Side-chain changes in a nanobody against a GIY-YIG nuclease family protein

The target is a GIY-YIG nuclease family protein from Alphaproteobacteria.

Target sequence: MTMEKSRRKELVRDFKKREALPGIFAVRCLATGEVWIGPSRNLEAQQNSIWFQLRLGNHRVTAMQAAWNAHGEENLVYEIVERMEDADMTPYLLQSLLKERLAFWRKELSAGLAVG

Starting nanobody, numbered sequentially along the chain: EVQLVESGGGLVQPGRSLTLSCAASGFISSSNVMGWYRQAPGKQRELVAAMRLDRTAFADSVKGRFTISRDNAKNSIYLQMNSLRPEDTALYYCAILKSVGGNVLDEDGYQYWGQGTQVTVSS

In silico complex, binder last:
């Protein structure tokens, strides 16, 4: 195995770890323009959690559930707003940062909360 | 207090089918989320399928192969498993989500769990 192949495998593993990073996500309804944001400790897995609840009619954010019911799954989009790229952050510091960044983006986007 | 009893597990060859049953004792509203979870050796428990009222949801790994149904008169749900694969080998649990505050993908969101029924898919 050449040095280039070994380096390529390392970069792919690092990219996959970055996709699992904590951060701020958004759910946007394409039909209405409504936006809901929330924090996540794992951005990659967060959509699955929300979509499962929506499919069951069991999401507690009633406006988001209503948008799903009215416009369908294809009209709601999951987006990453900000990734927390420092993998060495302590759990306590991460929680504080997520609260700060959520508050910032809520004001900037005039968004509802997508509390999960 | 509600008790959940799973049945229908067993040893089957790849490509075959099984039907799991989960009977509940005590009152369960049709608006409760009831579902099937599985835990393979050395892995965390994962959601397989769930339903609430007339709505259903499935893990991507089983979509198209598994179906779920409920008989409210019998307080039971069923998991029909078709085209079984070795990676479906697991202990399968029936569970009921808390009426308030439960998250479908969070183990701590569930109020009641069965003891599990083993499904083994092997040639």
């Amino acid at each position: 195995m050449t040095m280039e192949k070994s380096r390529r495998k390392e970069l792919v593993r690092d990219f996959k770890k970055r996709e699992a990073l904590p951060g701020i996500f958004a759910v946007r309804c394409l039909a209405t323009g409504e936006v809901w944001i929330g924090p996540s400790r794992n951005l990659e897995a967060q959509q699955n959690s929300i979509w499962f609840q929506l499919r069951l009619g069991n999401h507690r954010v009633t406006a988001m559930q209503a948008a799903w019911n009215a416009h369908g799954e294809e009209n709601l989009v999951y987006e990453i707003v900000e990734r927390m790229e420092d993998a060495d952050m302590t759990p306590y510091l991460l929680q504080s940062l997520l609260k700060e960044r959520l508050a910032f983006w809520r004001k900037e986007l005039s968004a509802g909360l997508a509390v999960g | 207090e509600v008790q959940l009893v799973e049945s229908g597990g067993g040893l089957v060859q790849p490509g075959r089918s099984l039907t799991l049953s989960c009977a509940a004792s005590g009152f369960i509203s049709s608006s409760n989320v009831m579902g099937w979870y599985r835990q393979a050796p050395g892995k965390q428990r994962e959601l397989v399928a769930a339903m609430r009222l007339d709505r259903t949801a499935f893990a991507d790994s089983v979509k198209g192969r598994f179906t779920i149904s409920r008989d409210n008169a019998k307080n039971s749900i069923y998991l029909q498993m078709n085209s079984l694969r070795p990676e479906d080998t697991a202990l399968y649990y029936c569970a009921i989500l808390k009426s308030v505050g439960g998250n479908v993908l969070d183990e701590d969101g569930y109020q009641y769990w069965g003891q599990g029924t083993q499904v083994t898919v092997s040639s």

All structures and outcomes here come from computer predictions of the interface, and none is measured.

Trial 1. What does V100S, in the binder's CDR3 loop, do to the starting design?

Prediction: The variant binds more tightly in the model and becomes the parent, the design on which further changes are made. Val100 has no steady target contact, while serine lightly brushes target Asn58 and Arg60. Nearby, the binder's backbone gains hydrogen bonds, from Gly101 to target Asn58 and from Gly102 to target Gln53 and Asn58, although binder Val33 loses its packing against Asn58. The smaller, polar side chain may let the loop settle closer to the target.

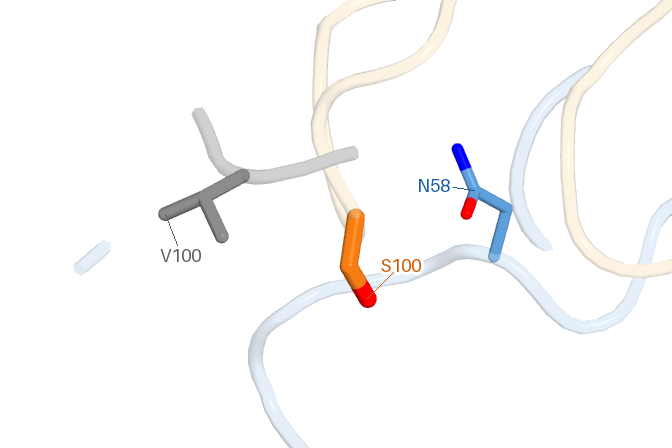
V100S beside target Asn58, with the old side chain gray, the new one orange and target residues blue. These views use one predicted model apiece and draw its polar contacts as dashes; the text follows the consensus of the predictions, so the two can differ.

Trial 2. How does A57I, in the binder's CDR2, fare?

Prediction: It is strongly disfavored, and the parent stays. Ala57 nestles against target Phe52, Arg55 and Leu56, but with isoleucine the binder cannot be placed reliably. A space that suits a methyl group probably has no room for a branched side chain.

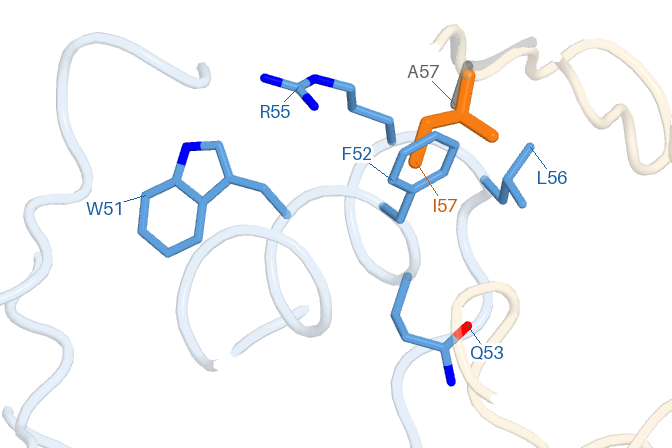
A57I laid onto the parent's pose, with target Phe52, Arg55 and Leu56.

Trial 3. What happens with G101D in CDR3?

Prediction: The change is harmful in the calculation and is dropped. The backbone of binder Gly101 hydrogen-bonds to target Asn58 and Arg60, whereas aspartate only grazes Arg60. Binder Val104 also loses its backbone hydrogen bond to target Gln53. Glycine's flexibility seems to matter more here than a negative charge near the arginine.

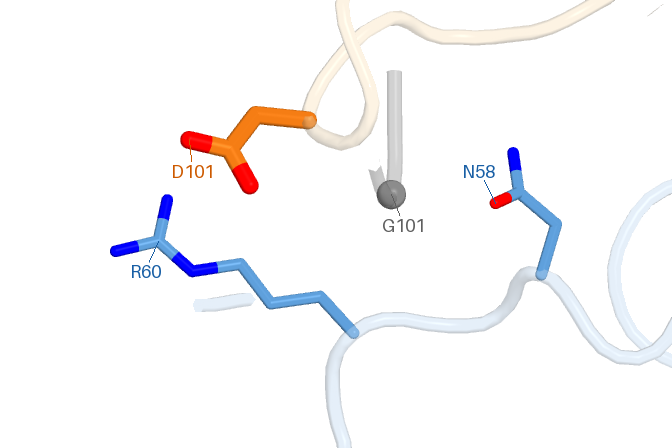
G101D with target Asn58 and Arg60.

Trial 4. How does L105T, further along CDR3, compare with the parent?

Prediction: It is favored, and this variant becomes the parent. Leu105 rests against target Asn48, Ser49 and Phe52. Threonine gives up Asn48, keeps the other packing and adds a hydrogen bond to Ser49. Its hydroxyl and methyl groups appear to suit a stretch of helix that is part polar and part aromatic.

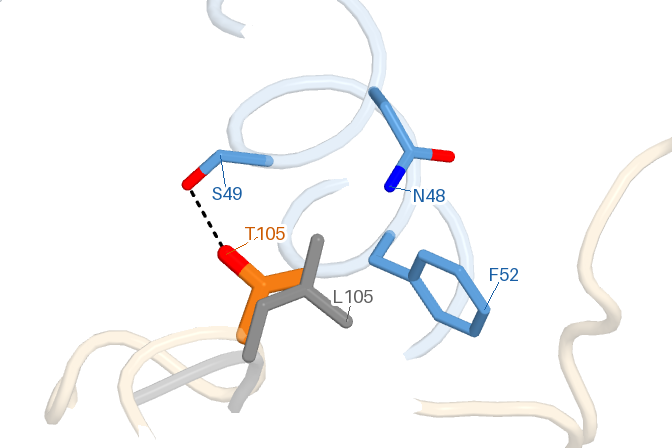
L105T with target Asn48, Ser49 and Phe52.

Trial 5. What follows from A50I+A59I in CDR2?

Prediction: The pair is expected to bind much more weakly, so neither change is kept. In the parent, binder Ala50 lies against target Leu56 and binder Ala59 just reaches target Phe52. The variant yields no dependable binding geometry. Crowding is a likely cause, though either isoleucine could be responsible.

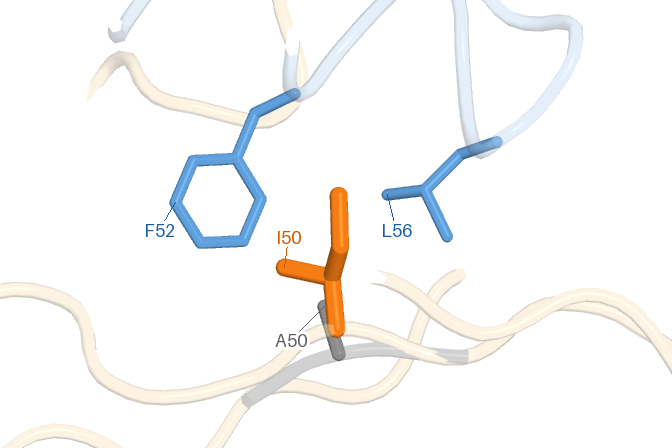
A50I laid onto the parent's pose, with target Phe52 and Leu56.

Trial 6. What is the effect of R55N+G102R, spanning CDR2 and CDR3?

Prediction: The calculation disfavors the pair, and the parent stands. Binder Arg55 lies along target Arg55, Leu56 and Gly57 and hydrogen-bonds to target Asn69. The shorter asparagine reaches only Leu56, packing there and bonding to its backbone. At binder position 102, arginine keeps the backbone hydrogen bond to target Asn58 and also shows one to Gln53. The lost reach at position 55 is a plausible cause, but neither change is tested alone.

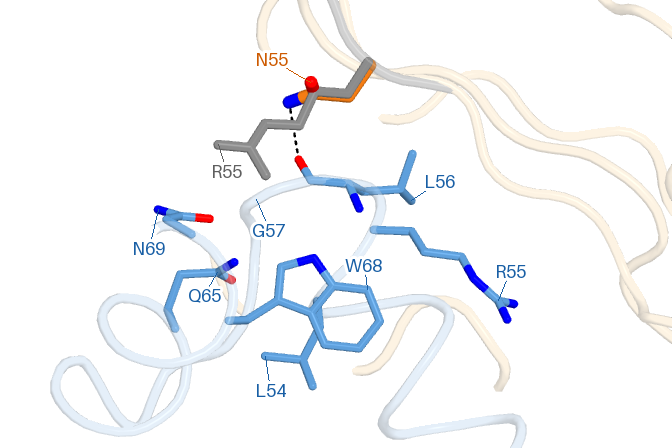
R55N with target Arg55, Leu56, Gly57 and Asn69.

Trial 7. How does the binder respond to T56E+A59Y in CDR2?

Prediction: Together they are very harmful in the model and are set aside. Binder Thr56 has only faint contact with target Arg55 and Leu56, as does binder Ala59 with target Phe52. The variant's placement is too uncertain for contacts to explain the loss. Added bulk or charge may fit poorly at this edge.

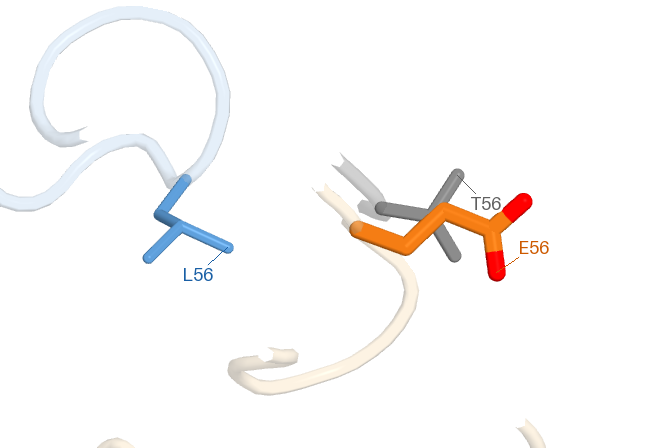
T56E with target Leu56.

Trial 8. What does F58Y, which adds a hydroxyl in CDR2, do?

Prediction: Weaker binding is computed, so the binder keeps Phe58. Either ring only skims target Phe52 and Arg55, and the contacts do not explain the difference.

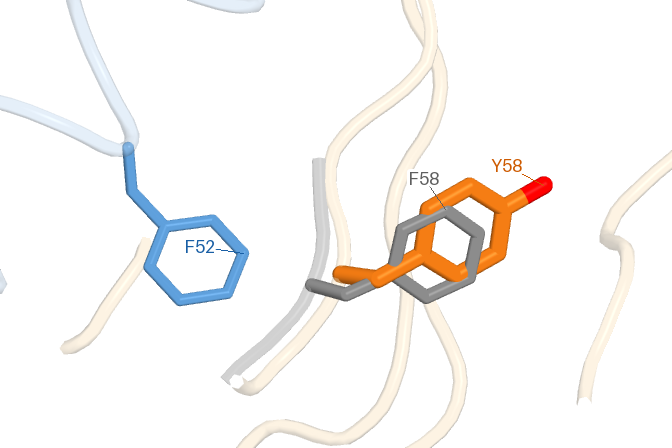
F58Y with target Phe52.

Trial 9. How does A50G+T105V, in CDR2 and CDR3, fare?

Prediction: It is heavily disfavored, leaving the parent in place. The calculation settles on no trustworthy complex. Glycine removes the binder methyl group that meets target Leu56, and valine, though shaped like threonine, lacks the hydroxyl that bonds to target Ser49. Either loss, or both, could matter.

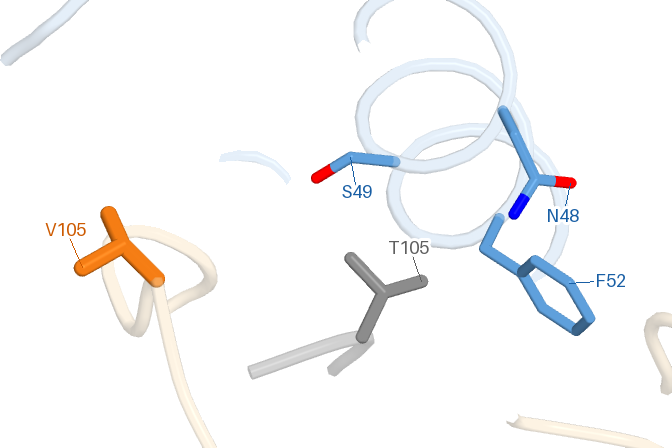
T105V laid onto the parent's pose, with target Asn48, Ser49 and Phe52.

Trial 10. What about F58Y+T105L, in the same two loops?

Prediction: This variant is modelled to bind more weakly and is not kept. Binder Tyr58 has just a glancing contact with target Phe52. Leucine at 105 still presses against target Ser49 and Phe52 but loses the hydrogen bond, and binder Val104 loses its packing against Phe52. The result agrees with trials 4 and 8, which favor threonine and phenylalanine separately.

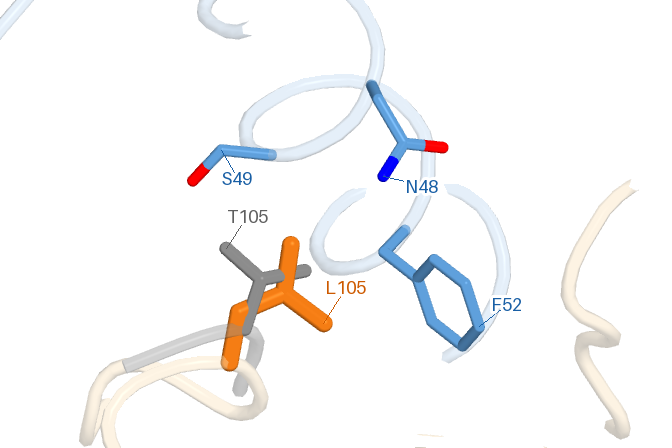
T105L with target Asn48, Ser49 and Phe52.

Trial 11. What happens with R52W in CDR2?

Prediction: The change is computed to be very harmful and is discarded. Binder Arg52 hydrogen-bonds to the backbone of target Leu56 and Gly57 and leans against Leu56 and Asn58. With tryptophan, no reliable arrangement emerges. A rigid ring probably cannot replace arginine's long, flexible reach to backbone oxygens.

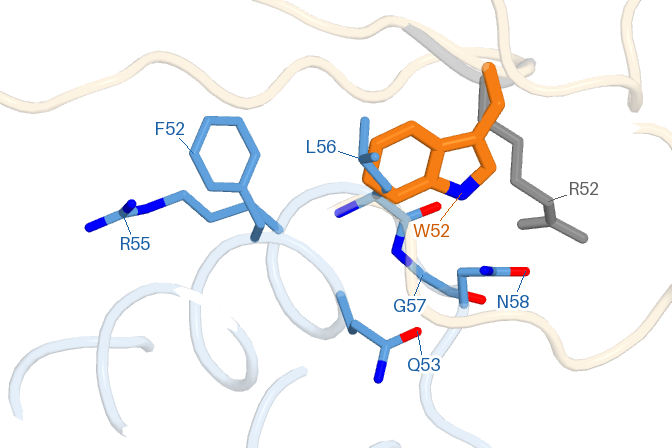
R52W laid onto the parent's pose, with target Leu56, Gly57 and Asn58.

Trial 12. How does M51I, next door in CDR2, compare?

Prediction: It is harmless but brings no clear gain, so the parent is retained. Both side chains make only marginal contact with target Leu56. Binder Val33 gains packing against target Asn58, with no evident benefit.

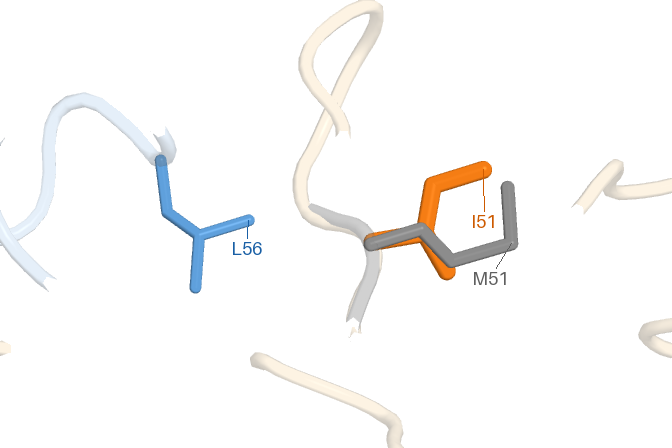
M51I with target Leu56.

Trial 13. What does G101D+T105Y do within CDR3?

Prediction: Much weaker binding is expected, and the parent stays. Binder Asp101 loses glycine's backbone hydrogen bonds to target Asn58 and Arg60. Binder Tyr105 contacts target Ser49 and Phe52 without threonine's hydrogen bond, and binder Asn103 loses its own bond to Ser49. In CDR2, Ala50 gains packing against target Phe52, while Arg52 and Ala57 lose theirs against target Leu56 and Arg55, respectively. G101D alone does less harm on an earlier parent, which suggests that the bulky tyrosine adds to the cost.

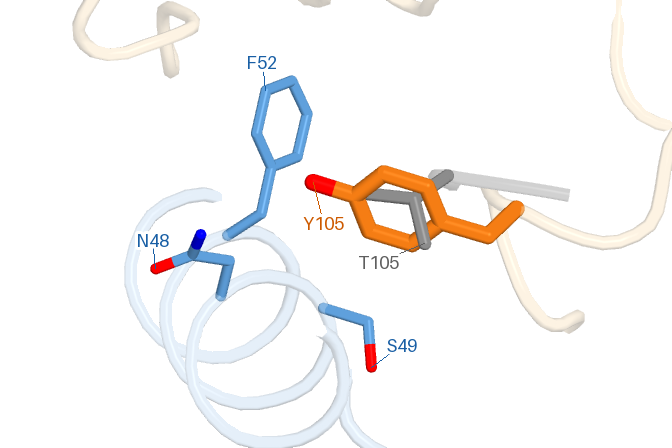
T105Y with target Asn48, Ser49 and Phe52.

Trial 14. What follows from N103L+Q111D, also in CDR3?

Prediction: The pair is helpful in the calculation and gives the new parent. Binder position 103 trades a hydrogen bond to target Ser49 for packing against target Gln53, whose side-chain carbons can support a leucine. Binder position 111 has no steady target contact before or after. Leu103 offers the more visible explanation, but the two effects cannot be separated.

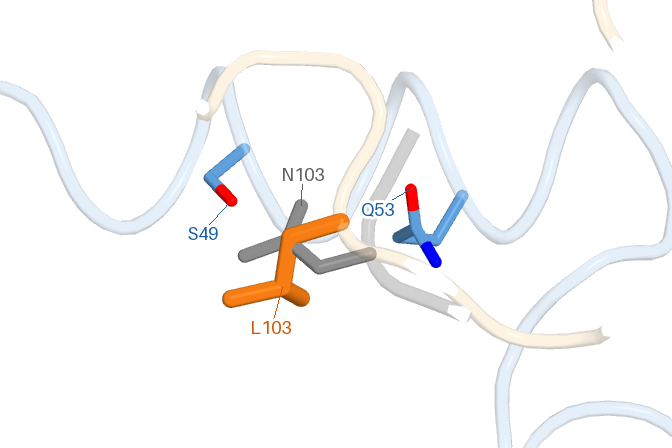
N103L with target Ser49 and Gln53.

Trial 15. How does V33F, in CDR1, fare?

Prediction: The calculation strongly disfavors it, so valine stays. Binder Val33 sits just within reach of target Leu56 and Asn58, and with phenylalanine the binder's position becomes uncertain. Light contact apparently does not mean there is room for a ring.

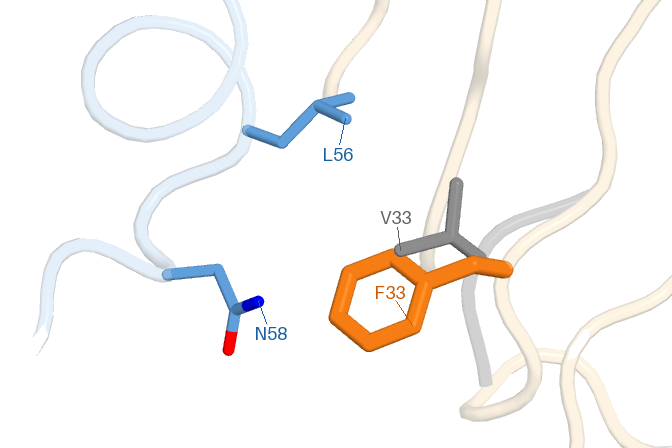
V33F with target Leu56 and Asn58.

Trial 16. What is the effect of M51F+R52G in CDR2?

Prediction: The variant is expected to bind far more weakly and is dropped. No convincing complex is found. Glycine removes the Arg52 side chain through which the binder holds target Leu56, Gly57 and Asn58, a likely cost in light of trial 11. Phenylalanine may also contribute, although the methionine it replaces hardly meets target Leu56.

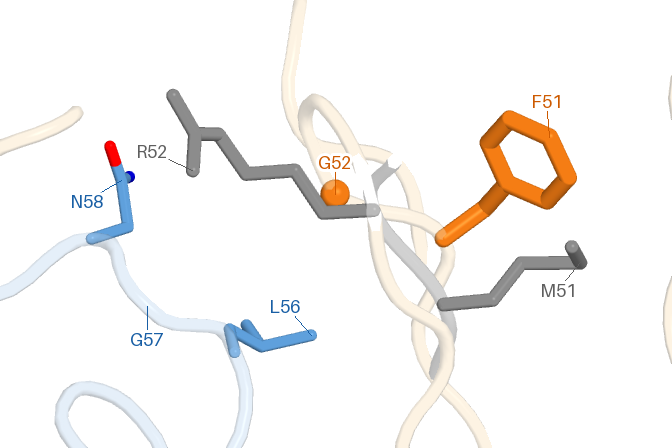
M51F+R52G with target Leu56, Gly57 and Asn58.

Trial 17. What happens with S99D in CDR3?

Prediction: The change is harmless, with about the same modelled binding, and is not carried forward. Binder Ser99 only brushes target Arg60, whereas aspartate forms a salt bridge with it, and the backbone of binder Ser100 gains a hydrogen bond to the same arginine. The cost of stripping water from the charged groups may cancel these gains.

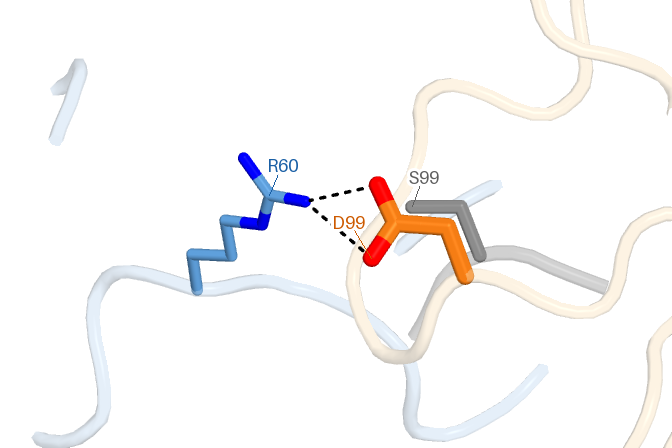
S99D with target Arg60.

The best design overall is the variant from trial 14. It carries V100S+N103L+L105T+Q111D, is predicted to bind far more tightly than the start, and has a confidently modelled interface.

Final sequence: EVQLVESGGGLVQPGRSLTLSCAASGFISSSNVMGWYRQAPGKQRELVAAMRLDRTAFADSVKGRFTISRDNAKNSIYLQMNSLRPEDTALYYCAILKSSGGLVTDEDGYDYWGQGTQVTVSS

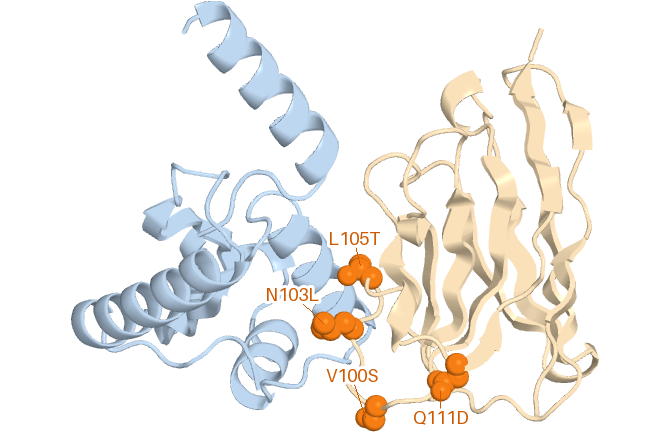
The whole final complex, with the target pale blue, the binder pale orange and the side chains that differ from the start as orange spheres.

Against this target, the predictions favor a binder that covers the helical patch around target Phe52 and Leu56 and hydrogen-bonds to the adjoining loop at Gly57, Asn58 and Arg60. Binder Leu47, in the framework, meets target Phe52. In CDR2, the favored pattern combines small alanines at 50 and 57 with long arginines at 52 and 55, which reach the target's backbone and its Asn69, respectively. Single changes support this at 52 and 57, while the evidence at 50 and 55 comes from pairs.

In CDR3, the predictions favor serine at 100 and glycines at 101 and 102, whose backbones bond to the patch formed by target Gln53, Asn58 and Arg60. Binder Leu103, tested only together with Asp111, lies against target Gln53, and binder Val104 covers target Phe52, Gln53 and Leu56. Position 105 does best with threonine, which both packs and hydrogen-bonds to target Ser49.

The calculation disfavors bulk at binder positions 33 and 57, replacement of Arg52, tyrosine at 58 and aspartate at 101, as well as the tested pairs that enlarge Ala59 or alter Ala50 or Thr105. An added salt bridge to target Arg60 brings no predicted advantage.